The starting design is a 114-residue nanobody set against an Ig-like domain-containing protein from Nostocales, which it meets with all three CDR loops and part of its framework. The structures and outcomes described here come from a structural model, so they are plausible predictions that no experiment has checked.

Target sequence: MYKKILLFFAITSMSAILTPTSSLAQTTGFQTPTGNIQCELVGEEQEKLRCEIGSSLRPRPPQPYRGFCEFDWGDGLLLSEFGKPNILCISDTIRDRNKYVLPYGSSWSNGGFTCVSRRTGLTCTNTTGNGFFLSREKWRVF

Starting nanobody: DVQLQESGGGLVQAGGSLRLSCAASGSISSFQLVGWWRQAPGKEREFVARINSKGSILLADSVKGRFTISIDSAENTLALQMNRLKPEDTAVYYCFAYNSKPYWGQGTQVTVSS

Predicted starting complex, target first:
């Protein structure tokens, strides 16, 4: 008389969940998903974050006086490691369609700067908590 | 979380020297930048010096030629060597680090008597 003992082997597969800790390779710059806002680290001794906006700053900021900027005015912001941003006065561009695309909901941090990309706009801050918000519709410095 | 601990503050006569140290709970070389700020009574906190992740040094104009900032990787400390001290260098000195957000020490008092 054979007594069959049913052994239930519970195979607990411990799948090691490899969460990719995205240590994104540090890029020197990025663009928003539409490409409207593009940012790059610039400078030698002091790092600066230069951000250009293709739709321009809206509302357009006045110059301090007529002829203050001999180049293009109101197309972006320059953020130093400390203190409030300045409005760009430039004759060149940092725009490059091949820049790293910063997805909505993601952040980028390099050189003492942190930027958060959202559908509503881009927010960047420096080491002192000064920074800006940029969007097609409005901009704010703080 | 990152903790920063300053030491080496004190009283010194004008023309003297003082060395500040800052110990970190994490690797100092892993920060985007590390540095020193100071705050005199009734004044806003002001920048003194920093080292960034590229090893580039920035000094405030008021301390150039007198102050030296350095990292001791073996000790995992940030240092500020302060030479030819003046009464206007009297302040609380804060160790500072940045990696996506700022981190501050509690501060150490430096008093320069004339």
């Amino acid at each position: 008389m054979y007594k069959k003992i049913l052994l239930f082997f519970a195979i607990t597969s411990m799948s090691a969940i490899l969460t990719p800790t995205s240590s994104l390779a540090q890029t020197t710059g990025f663009q928003t998903p539409t490409g409207n806002i593009q940012c790059e680290l610039v400078g030698e001794e002091q790092e600066k974050l230069r951000c250009e906006i293709g739709s321009s700053l809206r509302p357009r900021p006045p110059q301090p006086y007529r002829g203050f900027c001999e180049f293009d005015w109101g197309d972006g912001l320059l953020l130093s490691e400390f203190g409030k941003p300045n409005i760009l006065c430039i004759s060149d561009t940092i725009r490059d369609r091949n820049k790293y695309v910063l997805p909505y909901g993601s952040s980028w941090s390099n050189g003492g700067f942190t930027c958060v990309s959202r559908r509503t706009g881009l927010t960047c801050t420096n080491t002192t908590g000064n920074g800006f918000f940029l969007s097609r519709e409005k901009w704010r410095v703080f | 979380d990152v903790q920063l601990q300053e030491s080496g503050g004190g009283l010194v006569q004008a023309g003297g020297s003082l060395r500040l140290s800052c110990a970190a709970s994490g690797s100092i070389s892993s920060f985007q930048l590390v540095g020193w700020w100071r705050q005199a009574p009734g004044k806003e906190r002001e920048f003194v010096a920093r080292i960034n992740s590229k090893g580039s040094i920035l000094l405030a104009d008021s301390v150039k030629g007198r102050f030296t900032i350095s990292i001791d990787s073996a000790e995992n400390t940030l240092a500020l060597q302060m030479n030819r001290l003046k009464p206007e260098d009297t302040a609380v000195y804060y160790c500072f680090a940045y990696n996506s957000k700022p981190y501050w020490g509690q501060g150490t008092q430096v008093t320069v008597s004339s």

Residues are numbered sequentially along each chain, without an antibody numbering scheme. The binder's CDR1 and CDR3 lie against target residues Ser109 to Thr114 and Thr127. In CDR2, Arg50 and Lys54 form salt bridges with the target's Glu81 and Glu47, while framework residues Trp37 and Phe47 rest on the target's Phe82. Each candidate is made from the best design so far, called the parent, and compared with it. Substitutions are always in the binder.

The first candidate is Leu58Thr, in CDR2, where the leucine packs against the target's Gln46. Predicted binding is much weaker, and the starting design remains the parent. The model cannot place the variant with confidence. Threonine is shorter and more polar, so it may fail to cover the surface that leucine reaches.

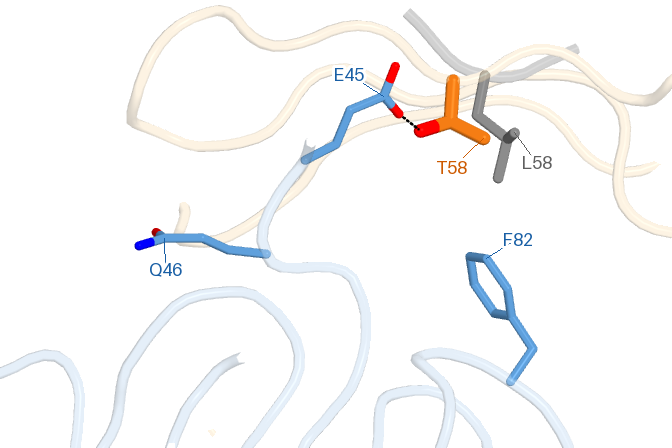
Leu58Thr beside target Glu45, Gln46 and Phe82, with the old side chain in gray, the new one in orange and target residues in blue. In every panel, a dashed line is a polar contact in that particular model; only those that persist from model to model count as bonds in the text.

Ser100Gly changes a CDR3 serine that hydrogen-bonds to the target's Ser109 and, through its backbone, to Thr114. This candidate is predicted to bind more tightly and becomes the parent. Glycine only grazes target Thr114 and Thr125, but other binder residues gain: Gln32 bonds to the backbone of Phe113, Lys54 bonds to Asn110, and Tyr98 packs against Asn126. A smaller, more flexible residue probably lets its neighbors settle closer.

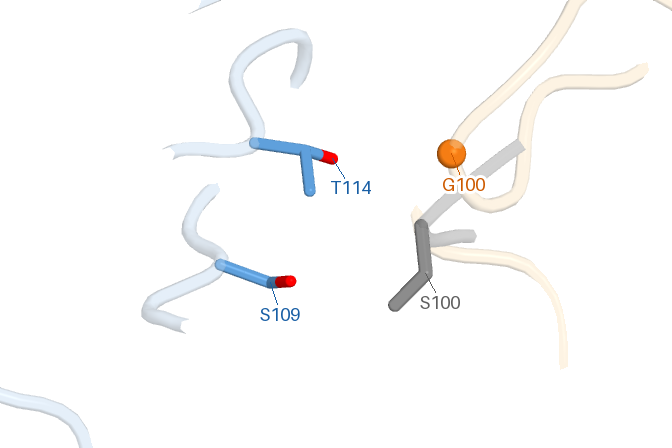
Ser100Gly with target Ser109 and Thr114.

Ser53Asn lengthens a CDR2 residue that has no consistent contact with the target. The substitution is predicted to be harmless, with no clear benefit, and is not kept. The asparagine just brushes the target's Gly111, apparently too lightly to matter.

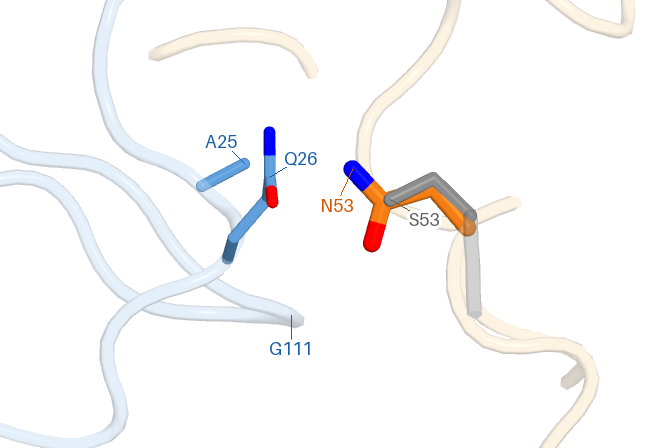
Ser53Asn with target Ala25, Gln26 and Gly111.

In CDR1, Leu33Gln replaces a leucine that rests on the target's Thr127. Predicted binding is far weaker, so the leucine stays. The glutamine finds a hydrogen bond to target Glu81, and the binder's Gln32 gains one to Ser109. However, Gln32 loses its bonds to the backbone of Gly111 and Phe113, and Lys54 loses Asn110. The new polar contacts seem a poor exchange for nonpolar packing that holds the loop in position.

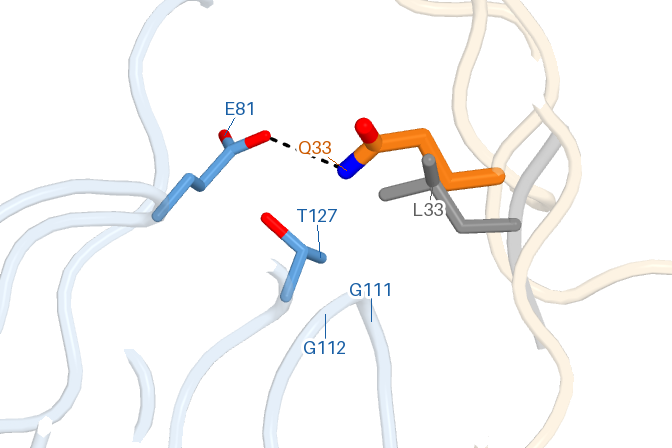
Leu33Gln with target Glu81, Gly111, Gly112 and Thr127.

The next candidate is Leu58Thr + Gly100Glu. In the parent, Leu58 lies against target Glu45 and Gln46, and Gly100 sits lightly by Thr114 and Thr125. The pair is predicted to be very harmful and is dropped. No reliable binding position emerges. Leu58Thr was already damaging in the starting design, so the glutamate's own effect cannot be read from this result.

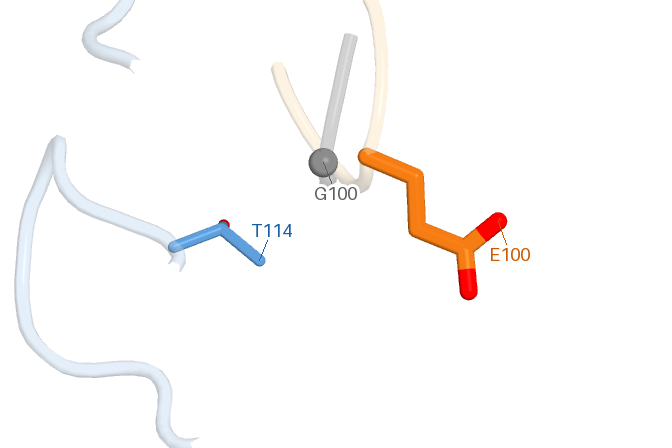
Gly100Glu near target Thr114, with the variant overlaid on the earlier design's pose.

Gln32Thr shortens the CDR1 side chain that hydrogen-bonds to the backbone of the target's Gly111 and Phe113. Predicted binding is about the same, and the parent is unchanged. Threonine keeps a bond to Gly111 and packs along Ser109, Asn110 and Gly111. Elsewhere, the binder's Leu33 shifts from Thr127 to Gly111 and Asn52 bonds to Glu47, while Lys54 loses Asn110 and Tyr98 loses Asn126. The gains and losses appear to cancel.

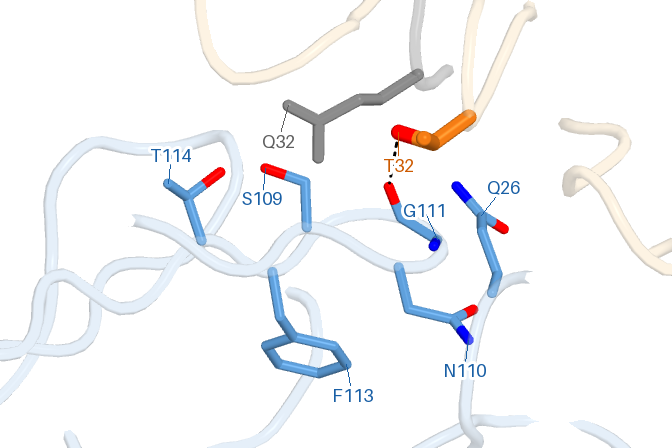
Gln32Thr with target Gln26, Ser109 to Gly111, Phe113 and Thr114.

Pro102Glu alters a CDR3 proline in only marginal contact with the target's Thr127. The variant is predicted to bind much more weakly and is set aside. Its placement on the target is uncertain, and so faint a contact does not explain the loss. Proline may be holding the loop in shape, or the added charge may be unwelcome here.

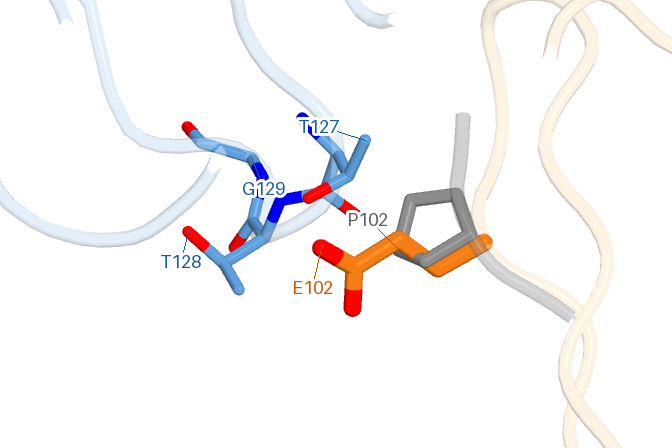
Pro102Glu near target Thr127, Thr128 and Gly129, with the variant overlaid on the earlier design's pose.

Leu58Tyr puts an aromatic ring where leucine meets target Glu45 and Gln46. It is predicted to be harmless but no improvement, and Leu58 is retained. Tyrosine packs against the same residues, and the binder's Lys64 picks up a salt bridge to Glu45. Together with the threonine result, this suggests that the position needs enough bulk to reach the target's loop, whether aliphatic or aromatic.

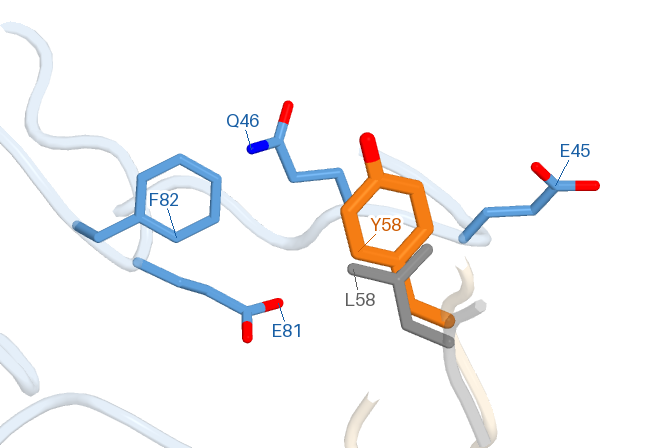
Leu58Tyr with target Glu45, Gln46, Glu81 and Phe82.

Tyr98His exchanges one ring for another in CDR3. The tyrosine lies across the target's Gly112, Asn126 and Thr127 and hydrogen-bonds to Thr114. Predicted binding becomes much weaker, and the substitution is rejected. The model settles on no dependable pose. Histidine is smaller and more polar, and probably cannot both cover this patch and reach Thr114.

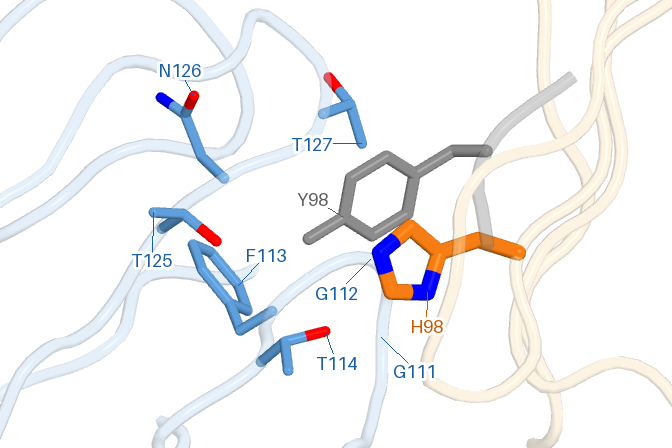
Tyr98His with target Gly111 to Thr114 and Thr125 to Thr127.

Gln32Thr + Ser53Asn combines two substitutions already tried separately. In the parent, Gln32 bonds to the backbone of target Gly111 and Phe113, and Ser53 has no steady partner. Predicted binding is stronger, and both are carried forward. Thr32 sits as it did alone, but Asn53 now hydrogen-bonds to the target's Asn110 and the backbone of Gly111. The binder's Leu33 moves from Thr127 to Gly111, Tyr98 trades Asn126 for Phe113, and Asn52 bonds to Glu47. Neither substitution helped alone, so the gain seems cooperative: the shorter residue at 32 may let Asn53 approach the same turn of the target.

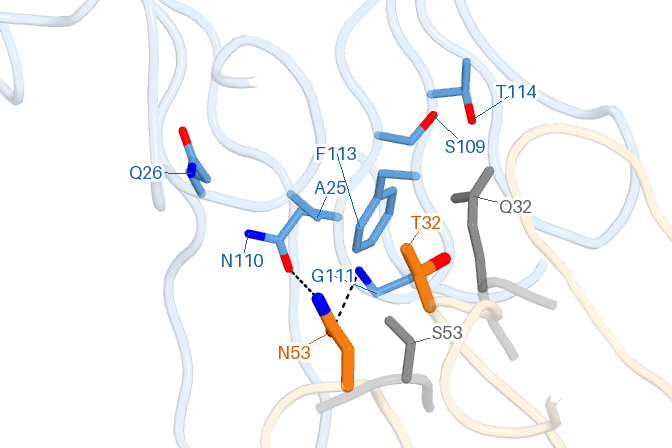
Gln32Thr + Ser53Asn with target Ala25, Gln26, Ser109 to Gly111, Phe113 and Thr114.

Asn52Asp places a negative charge on the CDR2 residue that hydrogen-bonds to the target's Glu47. This is predicted to be harmful, and Asn52 stays. The aspartate sits close to Glu47, and repulsion between them is the likely cause. The binder's Arg50 also loses its bond to the Glu45 backbone, and Asn53 its bond to Asn110. New contacts elsewhere, including a salt bridge from Lys64 to target Glu45, do not compensate.

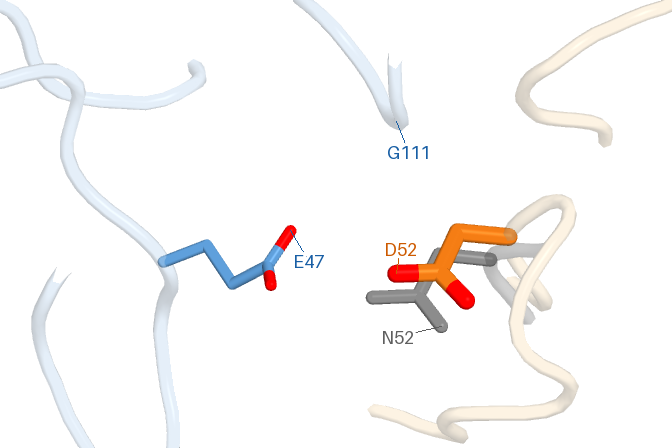
Asn52Asp with target Glu47 and Gly111.

Asn99Ser trims a CDR3 residue that only skims the target's Ser109. Predicted binding is essentially unchanged, and the substitution is not adopted. Serine makes no lasting contact, which suggests that this side chain contributes little to the interface.

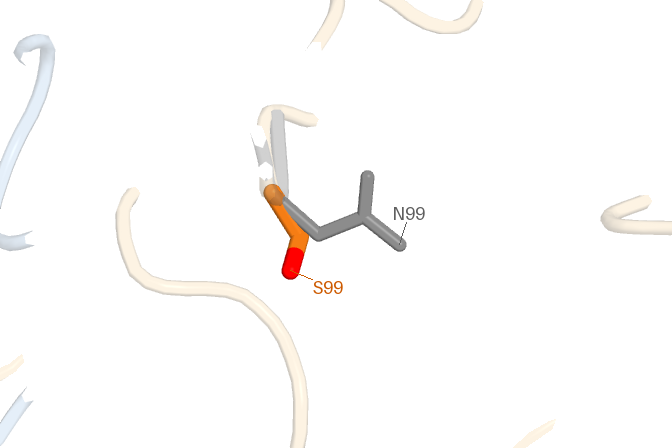
Asn99Ser, with no target residue near enough to be drawn.

Ser56Ala removes a CDR2 hydroxyl in light contact with target Glu44 and Glu45. The candidate is predicted to bind about as tightly as the parent, which is kept. Alanine has no regular contact with the target, so the serine appears to add little in this parent.

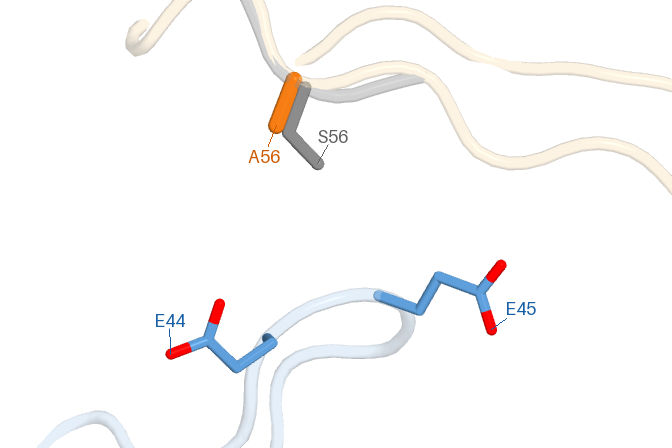
Ser56Ala with target Glu44 and Glu45.

Thr32Asn + Arg50Asn changes CDR1 and CDR2 together. Thr32 packs along target Ser109 to Gly111 and bonds to the Gly111 backbone, while Arg50 bonds to the Glu45 backbone and forms the salt bridge with Glu81. Predicted binding is far weaker, and neither substitution is kept. The complex cannot be modelled confidently. Losing a long, positive side chain beside acidic residues is a plausible cause, but the two effects cannot be separated.

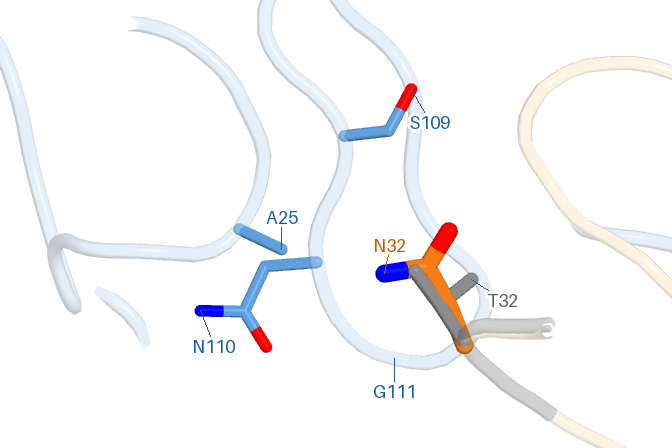
Thr32Asn near target Ala25 and Ser109 to Gly111, with the variant overlaid on the earlier design's pose.

Lys54Phe replaces the CDR2 lysine that forms a salt bridge with the target's Glu47 and a hydrogen bond with Asn110. The substitution is predicted to be helpful, and this candidate becomes the parent. The ring packs among target Gln26, Thr27, Thr28, Leu41, Gln46 and Asn110. The binder's Asn52 switches its hydrogen bond from Glu47 to Gln46, the Asn53 backbone bonds to Gln26, and Leu33 gains Glu81, although Leu58 loses Gln46. Filling this recess seems worth more than the salt bridge, since even polar residues offer carbon surfaces for a ring to lie against.

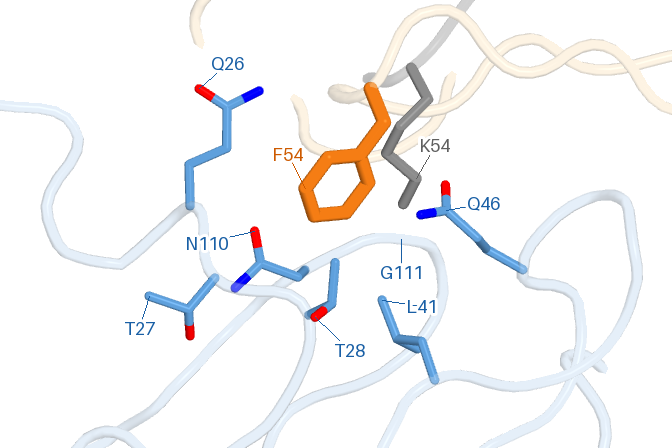
Lys54Phe with target Gln26 to Thr28, Leu41, Gln46, Asn110 and Gly111.

Thr32Met + Tyr98Gly enlarges one side chain and removes another. Thr32 lies along target Ser109 to Gly111, and Tyr98 now covers Gly112, Phe113, Asn126 and Thr127 while bonding to Thr114. The pair is predicted to bind far more weakly and is discarded. The model finds no convincing placement. Losing the tyrosine could be enough, given the histidine result, but methionine is not tested alone and may contribute.

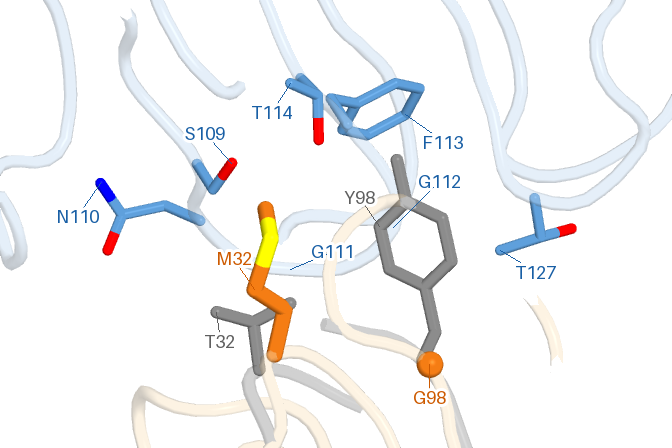
Thr32Met + Tyr98Gly near target Ser109 to Thr114 and Thr127, with the variant overlaid on the earlier design's pose.

Phe54Ile puts a branched aliphatic side chain in place of the ring that spans target Gln26 to Thr28, Leu41, Gln46 and Asn110. Predicted binding is weaker, so Phe54 stays. Isoleucine reaches only Gln46, and the bonds from the binder's Asn52 to Gln46 and from Asn53 to Gln26 disappear. Hydrophobicity alone seems insufficient, and the ring's length and flat shape probably matter.

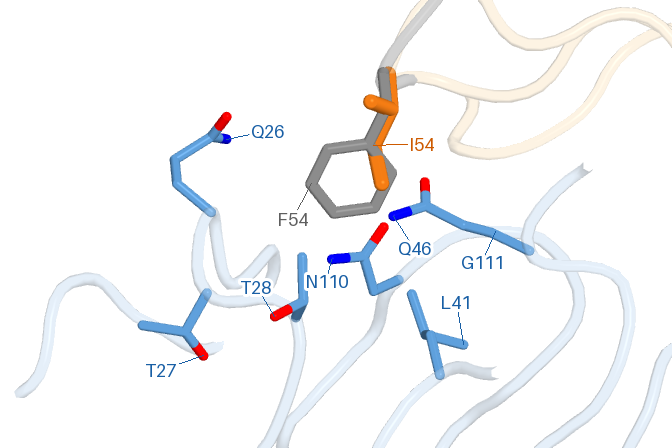
Phe54Ile with target Gln26 to Thr28, Leu41, Gln46, Asn110 and Gly111.

Phe96Gln swaps a CDR3 ring that packs on the target's Thr127 for a polar amide. It is predicted to be very harmful, and the parent stands. Glutamine hardly reaches Thr127, and binder residues farther away lose contacts too: Leu33 with Glu81, Asn52 with Gln46, and Asn53 with Gln26. The ring may therefore help set the position of the whole binding face.

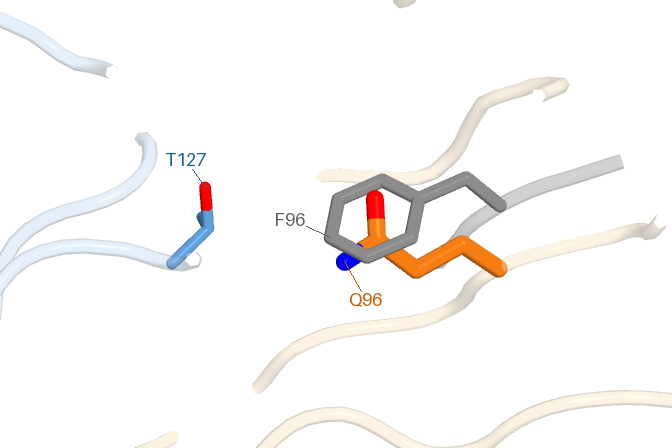
Phe96Gln with target Thr127.

The best design overall is Gln32Thr + Ser53Asn + Lys54Phe + Ser100Gly. It is predicted to bind much more tightly than the starting nanobody, and its interface is modelled with confidence.

Final nanobody: DVQLQESGGGLVQAGGSLRLSCAASGSISSFTLVGWWRQAPGKEREFVARINNFGSILLADSVKGRFTISIDSAENTLALQMNRLKPEDTAVYYCFAYNGKPYWGQGTQVTVSS

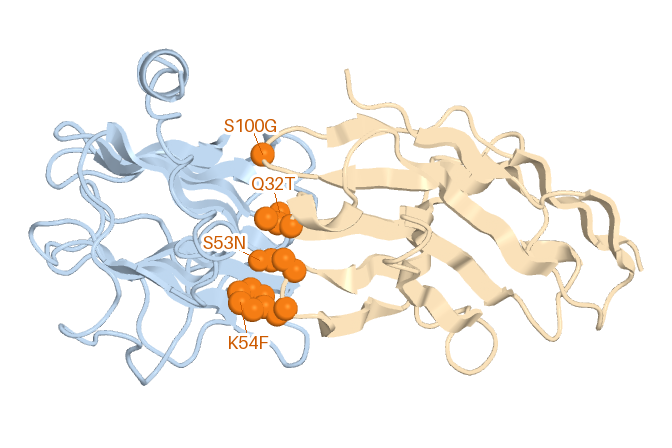
The whole final complex, with the target in pale blue, the binder in pale orange and the side chains that differ from the start as orange spheres.

Against this target, the predictions favor aromatic side chains at three binder positions: Phe54 in the recess by the target's Gln26 to Thr28 and Leu41, Tyr98 across Gly112, Phe113 and Thr127 with a bond to Thr114, and Phe96 on Thr127. They favor Thr32 and Asn53 as a pair, offering short polar side chains to the target's Asn110 and Gly111 backbone. Leucine suits position 33, leucine or tyrosine suits 58, and CDR3 does best among the variants tried with Gly100 and Pro102. Facing the target's acidic residues, the best design keeps neutral Asn52 and the salt bridge from Arg50 to Glu81, though Arg50 is never varied alone. Its Trp37, on target Phe82, is untested. Positions 56 and 99 appear tolerant of small substitutions, although Ser56 does bond to target Glu45 in the final complex. The predictions argue against negative charge beside the target's Glu47, glutamate at binder position 102, and smaller or more polar replacements for the packing residues at 33, 54, 58, 96 and 98.